Designing a nanobody against ThiS

The nanobody covers a largely hydrophobic patch of strands, bordered by loops with polar and charged side chains, on the thiamine biosynthesis protein ThiS from Pseudomonadota.

Target sequence: MPRIAFTTHLEALGPVDPTPYAARTVDELLKAVAADYPRITAYVLDDQRRVRKHIAIFVDDVMQPRETALATLLDDDSEVYVMQALSGG

Starting nanobody: QVQLQESGGGLVQPGGSLRLSCAASGFTVDEGTMNWVRQAPGEGREWVSSISSRGGIVYYADSVKGRFTIARDNVKNTLYLLMDSLKSDDTAVYYCARIYFSKDRRKRPDISWGQGTQVTVSS

Folding the sequences together gives this model.
């Protein structure tokens, strides 16, 4: 199963430690997480279901484009990370 | 220890060009996902560009696609953002960031940020 983690700044919205879910796409993965964490969809996605500008989704170290991120295919070794853009300032 | 230092910002006219640099120490720029993030006055932050670890797969925000180029130089251990056709909307502080994805699947990624460099586009 792919694993997903959220940065600690998003800990109220999703798991901060890598957690496995049954999913074949990022869309299925976020829906599976939403069953446990019901606020995730509105925080990560805009009303057109695109990833919000300040949110990044990485699959195996590759940032996914906002428009196509949900369609990204996953396998059992996939590691998905959801992060908010933060700086030291 | 990981350190990132941005430079190359400044004042430029619309339509102009700049090259931002991010000098890295404590790691090599092909060891992790390297990123540019910007924050305009009074706005949230935006992921501008990303280049994956050794495979070099790139991402650009739609707002900069075709105008900006991310590149890394392993000899100088430096990440670049080449900015062309600059617009007033590109005015922001630009931050360099490294995301290191551990081979231990139980560990979160390690994130390091630079201090930022100001880009101002005005006539």
């Amino acid at each position: 199963m792919p694993r997903i983690a959220f940065t600690t700044h998003l800990e109220a919205l999703g798991p901060v430690d890598p957690t496995p879910y049954a999913a074949r796409t990022v869309d299925e993965l976020l829906k599976a997480v939403a069953a446990d964490y019901p606020r995730i969809t509105a925080y990560v996605l805009d009303d057109q279901r695109r990833v919000r500008k300040h949110i990044a989704i990485f699959v195996d170290d590759v940032m996914q484009p906002r428009e196509t991120a949900l369609a990204t295919l996953l396998d059992d070794d996939s590691e998905v990370y959801v992060m908010q853009a933060l700086s030291g300032g | 220890q990981v350190q990132l230092q941005e430079s190359g910002g400044g004042l430029v006219q619309p339509g102009g060009s700049l090259r931002l640099s991010c000098a890295a120490s404590g790691f090599t720029v092909d060891e992790g996902t390297m990123n540019w993030v910007r924050q305009a006055p009074g706005e949230g932050r935006e992921w501008v560009s990303s280049i994956s670890s050794r495979g070099g797969i790139v991402y650009y925000a739609d707002s900069v696609k075709g105008r900006f180029t991310i590149a890394r130089d392993n000899v100088k251990n430096t990440l670049y953002l080449l900015m062309d056709s600059l617009k007033s909307d590109d005015t922001a502080v630009y931050y360099c960031a490294r995301i290191y994805f551990s081979k231990d699947r139980r560990k979160r990624p390690d994130i390091s940020w630079g201090q930022g460099t100001q880009v101002t586009v005005s006539s």

Target Phe58, Tyr81 and Met83 lie on the strands, with Asp61, Met63 and Leu86 in neighboring loops. Numbering runs sequentially along each chain and follows no antibody scheme. All structures and binding outcomes here are computed predictions, not measurements. Each variant is compared with the working design, the best so far, which at first is the starting nanobody.

1. Binder Tyr59, in CDR2, rests on target Met63 and Pro65. Claim: Y59W makes a better predicted binder. Agree or disagree? Result: Disagree; it is predicted to bind far worse. No reliable binding arrangement emerges, so there are no new contacts to inspect. The double ring may be too broad for a site that accommodates tyrosine.

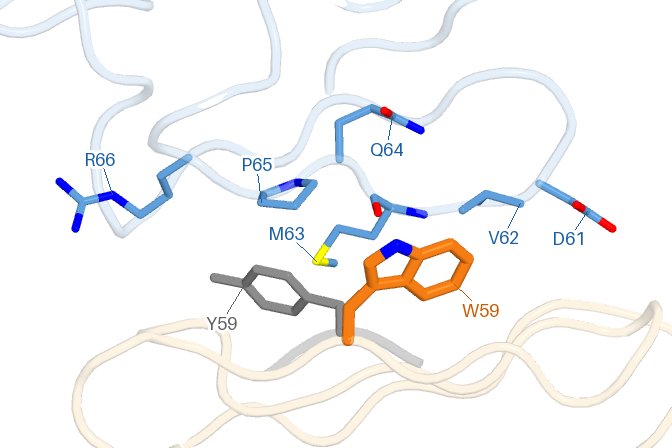
Y59W laid onto the earlier design's pose near target Met63 and Pro65, with the old side chain gray, the new one orange and target residues blue. These views use one predicted model apiece and draw its polar contacts as dashes; the discussion ignores those that don't recur across predictions.

2. Binder Ser52, also in CDR2, sits against target Asp61. With S52E, would you expect a stronger or weaker binder? Result: Much weaker, by prediction. The variant cannot be placed on the target with confidence. A longer, negatively charged side chain beside an aspartate probably brings repulsion and crowding.

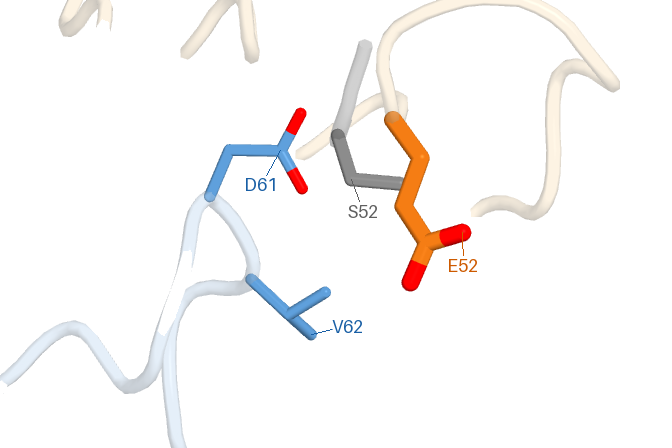
S52E beside target Asp61 and Val62.

3. Binder Thr33, in CDR1, touches target Phe58 and hydrogen bonds to the backbone of Asp61. Would T33L strengthen the grip? Result: No, the modelled grip weakens greatly. Leucine touches both residues but makes no hydrogen bond, and binder Trp47 loses its bonds to the target backbone at Lys53 and His54. The added bulk may shift how the nanobody sits.

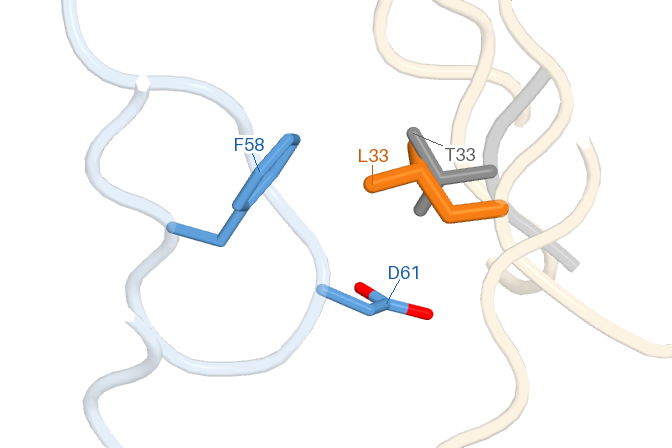
T33L with target Phe58 and Asp61.

4. Y59R replaces the binder ring lying on target Met63 and Pro65 with a flexible, charged chain. Keep or toss? Result: Toss; predicted binding worsens. Arginine retains both contacts and reaches target Val62, but binder Trp47 loses its hydrogen bonds to the target backbone. With tryptophan also faring poorly, this nonpolar spot seems to suit a ring of tyrosine's size.

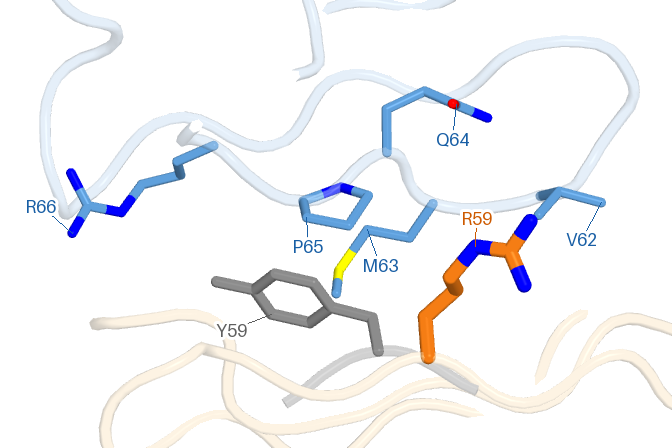
Y59R with target Val62, Met63 and Pro65.

5. Binder Arg108, in CDR3, hydrogen bonds to the backbone of target Val16 and forms a salt bridge with Asp17. What is the expected affinity change for R108I? Result: None to speak of, so arginine stays. Isoleucine only grazes target Ala5, Thr8, Val16 and Pro18. The lost polar contacts may be worth little because water competes for them.

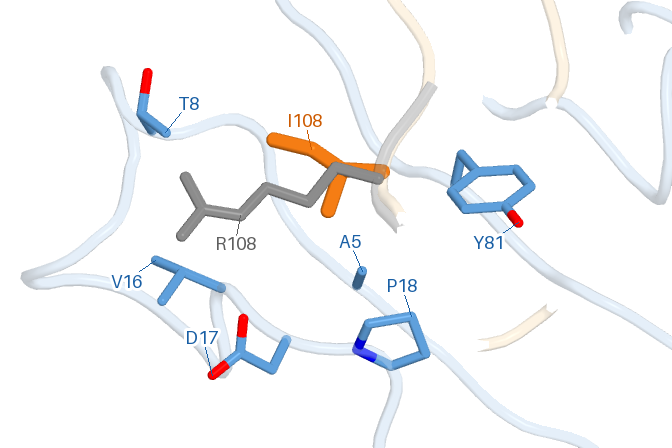
R108I near target Val16, Asp17 and Pro18.

6. Binder Phe101, in CDR3, lies against target Phe58, Asp61 and Tyr81. Claim: F101N improves predicted binding. Agree or disagree? Result: Disagree; computed binding is far worse. The model finds no convincing placement for this variant. Small, polar asparagine probably cannot replace the packing of a phenyl ring against the target's aromatic side chains.

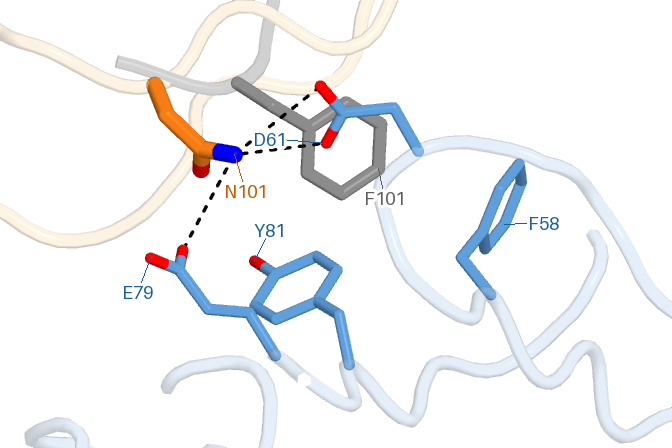
F101N with target Phe58, Asp61, Glu79 and Tyr81.

7. Binder Ile99, in CDR3, contacts target Phe58 and Met83. Would you call the I99F variant a stronger or weaker binder? Result: Weaker, in the prediction. Phenylalanine reaches the same residues, but binder Arg45 and Trp47 lose hydrogen bonds to the target. The ring may take up too much room for the rest of the interface to settle.

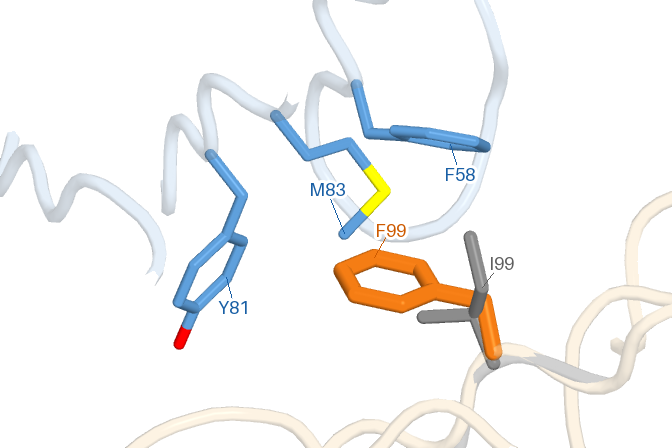
I99F facing target Phe58, Tyr81 and Met83.

8. Binder Ile111, in CDR3, leans on target Met83. Would I111E tighten the binder's hold? Result: Yes, predicted binding strengthens, and this variant becomes the working design. Glutamate touches target Met83 and Tyr81 and hydrogen bonds to Thr7 and Tyr81. Its carbon stem can preserve the packing while its carboxylate meets the hydroxyl groups, which likely explains the gain. The improvement comes even though binder Arg108 loses its salt bridge and hydrogen bond.

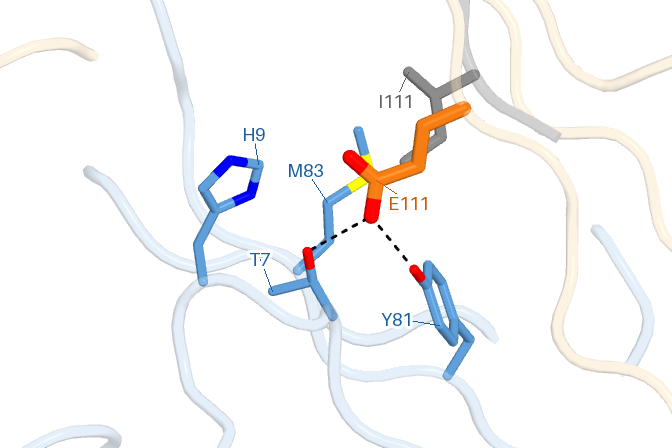
I111E with target Thr7, His9, Tyr81 and Met83.

9. E111L puts leucine in place of the binder glutamate that bonds to target Thr7 and Tyr81 and touches Met83. Keep or toss? Result: Toss; modelled binding worsens. Leucine makes no lasting contact with the target. Its side chain cannot hydrogen bond, and it apparently offers no packing in compensation.

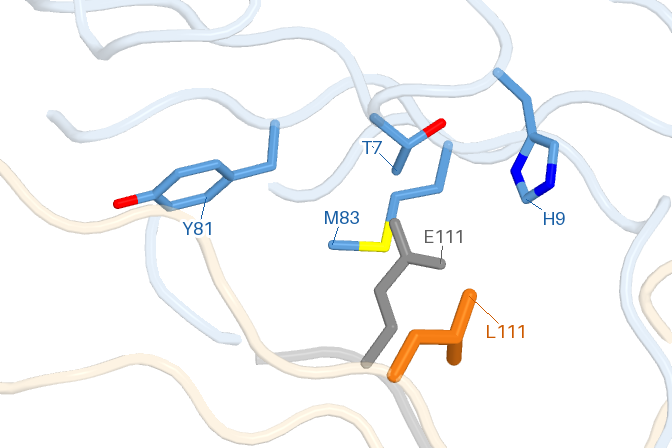
E111L near target Thr7, Tyr81 and Met83.

10. E111F exchanges the same binder glutamate, partner to target Thr7 and Tyr81, for an aromatic ring. What is the expected affinity change? Result: A decrease. Phenylalanine rests on target Met83, but the hydrogen bonds are gone. A larger nonpolar surface seems a poor trade for polar contacts here.

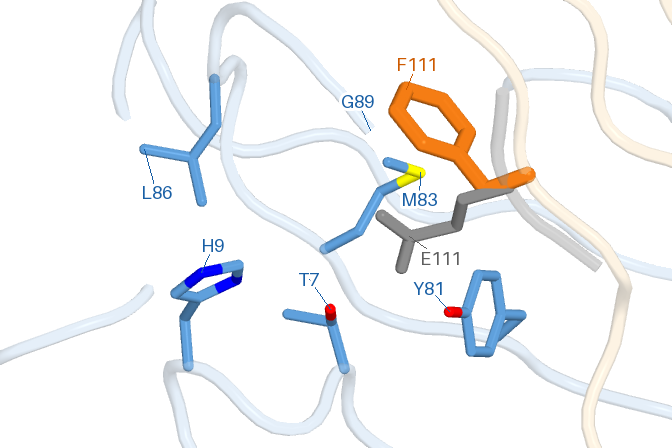
E111F with target Thr7, Tyr81, Met83 and Leu86.

11. T33S removes a methyl group from binder Thr33, which meets target Phe58 and bonds to the Asp61 backbone. Claim: this variant outdoes the working design. Agree or disagree? Result: Disagree; predicted binding is about equal, and threonine stays. Serine touches both residues without the hydrogen bond. That bond therefore looks dispensable, which points to bulk as the trouble with leucine at this position.

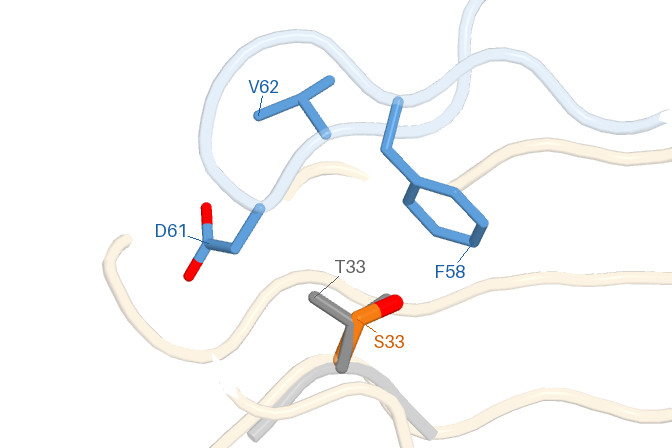
T33S beside target Phe58, Asp61 and Val62.

12. Binder Arg106, in CDR3, only brushes target Pro18. With R106V, would you expect a stronger or weaker binder? Result: Far weaker, as computed. No dependable model of the complex emerges, and the faint original contact does not explain why. Branched valine might alter the shape of CDR3, but that is conjecture.

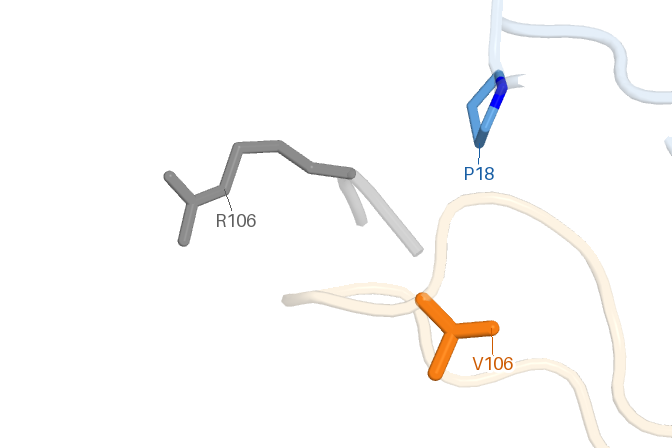
R106V laid onto the earlier design's pose near target Pro18.

13. Binder Ser50, in CDR2, touches target Met63. Would S50H strengthen the grip? Result: No, it weakens the predicted grip. Histidine contacts target Phe58, Val62 and Met63 and hydrogen bonds to the Met63 backbone, while binder Thr33 loses its bond to target Asp61. The added contacts do not account for the decline; the ring may crowd a space better suited to serine.

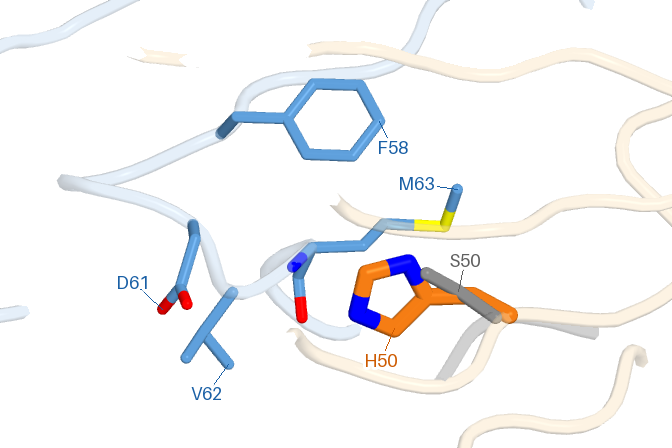
S50H with target Phe58, Asp61, Val62 and Met63.

14. In the working design, binder Arg108 lies against target Val16 and Asp17. R108M: keep or toss? Result: Either; predicted binding is essentially unaffected, and arginine is retained. Methionine settles against target Ala5 and Tyr81 instead. Since isoleucine also makes little difference, this position appears tolerant of changes in charge and shape.

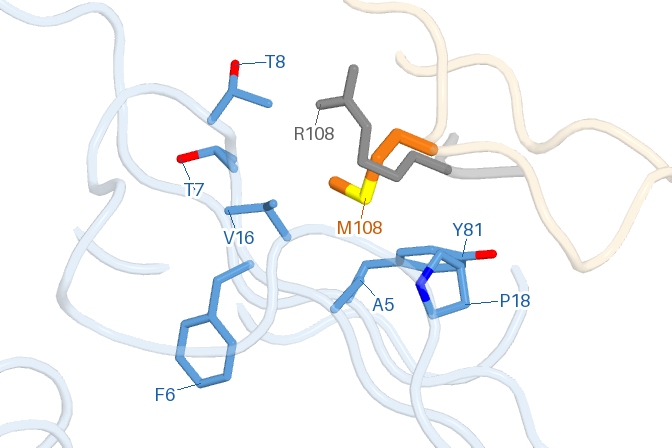
R108M near target Ala5, Val16, Pro18 and Tyr81.

15. Binder Ile99 now contacts target Phe58, Tyr81 and Met83. What is the expected affinity change for I99V? Result: An increase, so Val99 joins Glu111 in the working design. Valine touches the same residues, so the contacts alone do not explain the gain. Given the decline with phenylalanine, a plausible reading is that space is tight and a smaller hydrophobic side chain fits with less strain.

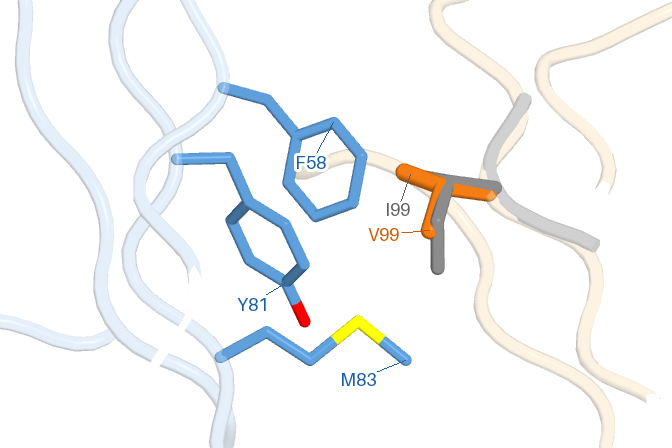
I99V facing target Phe58, Tyr81 and Met83.

16. Binder Ser102, in CDR3, has no consistent contact with the target. Claim: S102P makes a better predicted binder. Agree or disagree? Result: Disagree; modelled binding is about equal, and serine stays. Proline just skims target Glu79. The loop seems to accept a more rigid residue here without profiting from it.

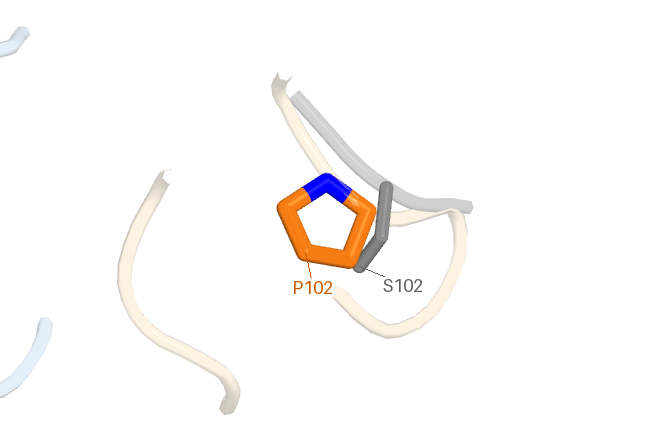
S102P, with no target residue close enough to be drawn.

17. Binder Glu111 bonds to target Thr7 and Tyr81 and touches Met83. If E111I restores the starting residue, is the binder stronger or weaker? Result: Weaker, by prediction. Isoleucine keeps only the Met83 contact. Glutamate's advantage thus holds with either isoleucine or valine at binder position 99, supporting the inference that its hydrogen bonds matter.

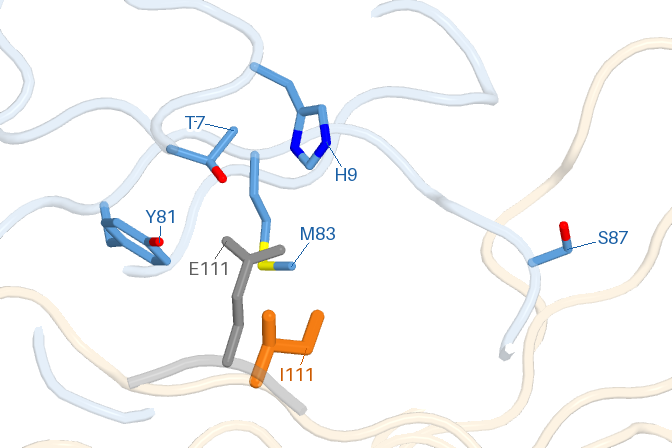
E111I with target Thr7, Tyr81 and Met83.

18. Binder Arg105, in CDR3, forms a salt bridge with target Glu79 and hydrogen bonds to the Asp77 backbone. Would R105K firm up the hold? Result: No, predicted binding stays roughly where it is, and arginine remains. Lysine keeps the backbone bond and touches Glu79 without the salt bridge. A long, positive side chain may be sufficient beside this acidic stretch.

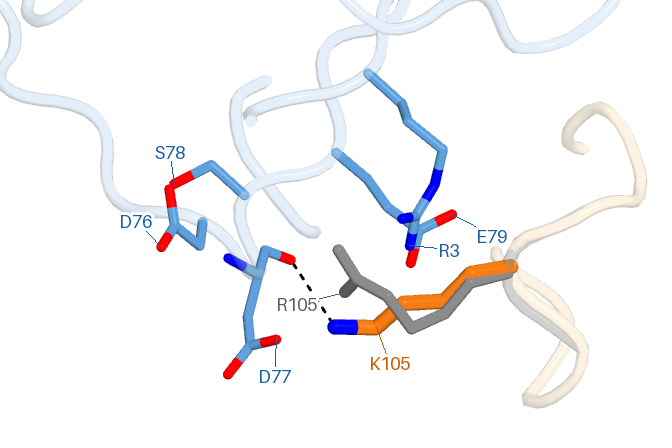
R105K near target Arg3, Asp76, Asp77 and Glu79.

19. E111W places tryptophan where the binder's glutamate meets target Thr7, Tyr81 and Met83. Keep or toss? Result: Toss; predicted binding worsens sharply. The variant has no trustworthy placement on the target. Like the other nonpolar residues tried here, tryptophan cannot accept glutamate's hydrogen bonds, and its size probably adds crowding.

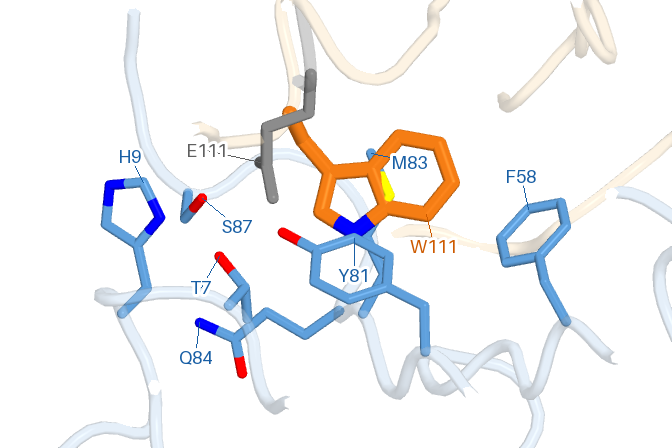
E111W laid onto the earlier design's pose near target Thr7, Phe58, Tyr81 and Met83.

The best design overall carries I99V and I111E and is predicted to bind far better than the starting nanobody, with a confidently modelled interface.

Final sequence: QVQLQESGGGLVQPGGSLRLSCAASGFTVDEGTMNWVRQAPGEGREWVSSISSRGGIVYYADSVKGRFTIARDNVKNTLYLLMDSLKSDDTAVYYCARVYFSKDRRKRPDESWGQGTQVTVSS

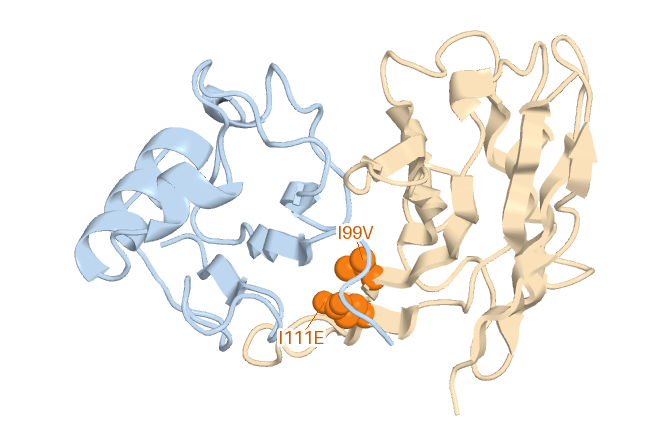
The whole final complex, with the target pale blue, the binder pale orange and the changed side chains, Val99 and Glu111, as orange spheres.

The predictions favor a binder that covers target Phe58, Tyr81 and Met83 with closely fitted hydrophobic side chains: a compact valine at binder position 99 and an aromatic ring at 101. Alongside them, they favor glutamate at 111, within hydrogen bonding reach of target Thr7 and Tyr81. Facing the target loop from Asp61 to Pro65, they favor small residues at binder positions 33, 50 and 52, and tyrosine at 59. The binder's framework residues Arg45, Trp47 and Trp113 complete the modelled interface around target His54, Ala85 and Leu86, although no variant tests them.

Binder positions 102, 105 and 108 tolerate the substitutions tried. The predictions argue against extra bulk at 33, 50, 59 or 99, an acidic residue at 52, a small polar residue at 101 and nonpolar residues at 111. They also favor keeping binder Arg106, however little it touches the target.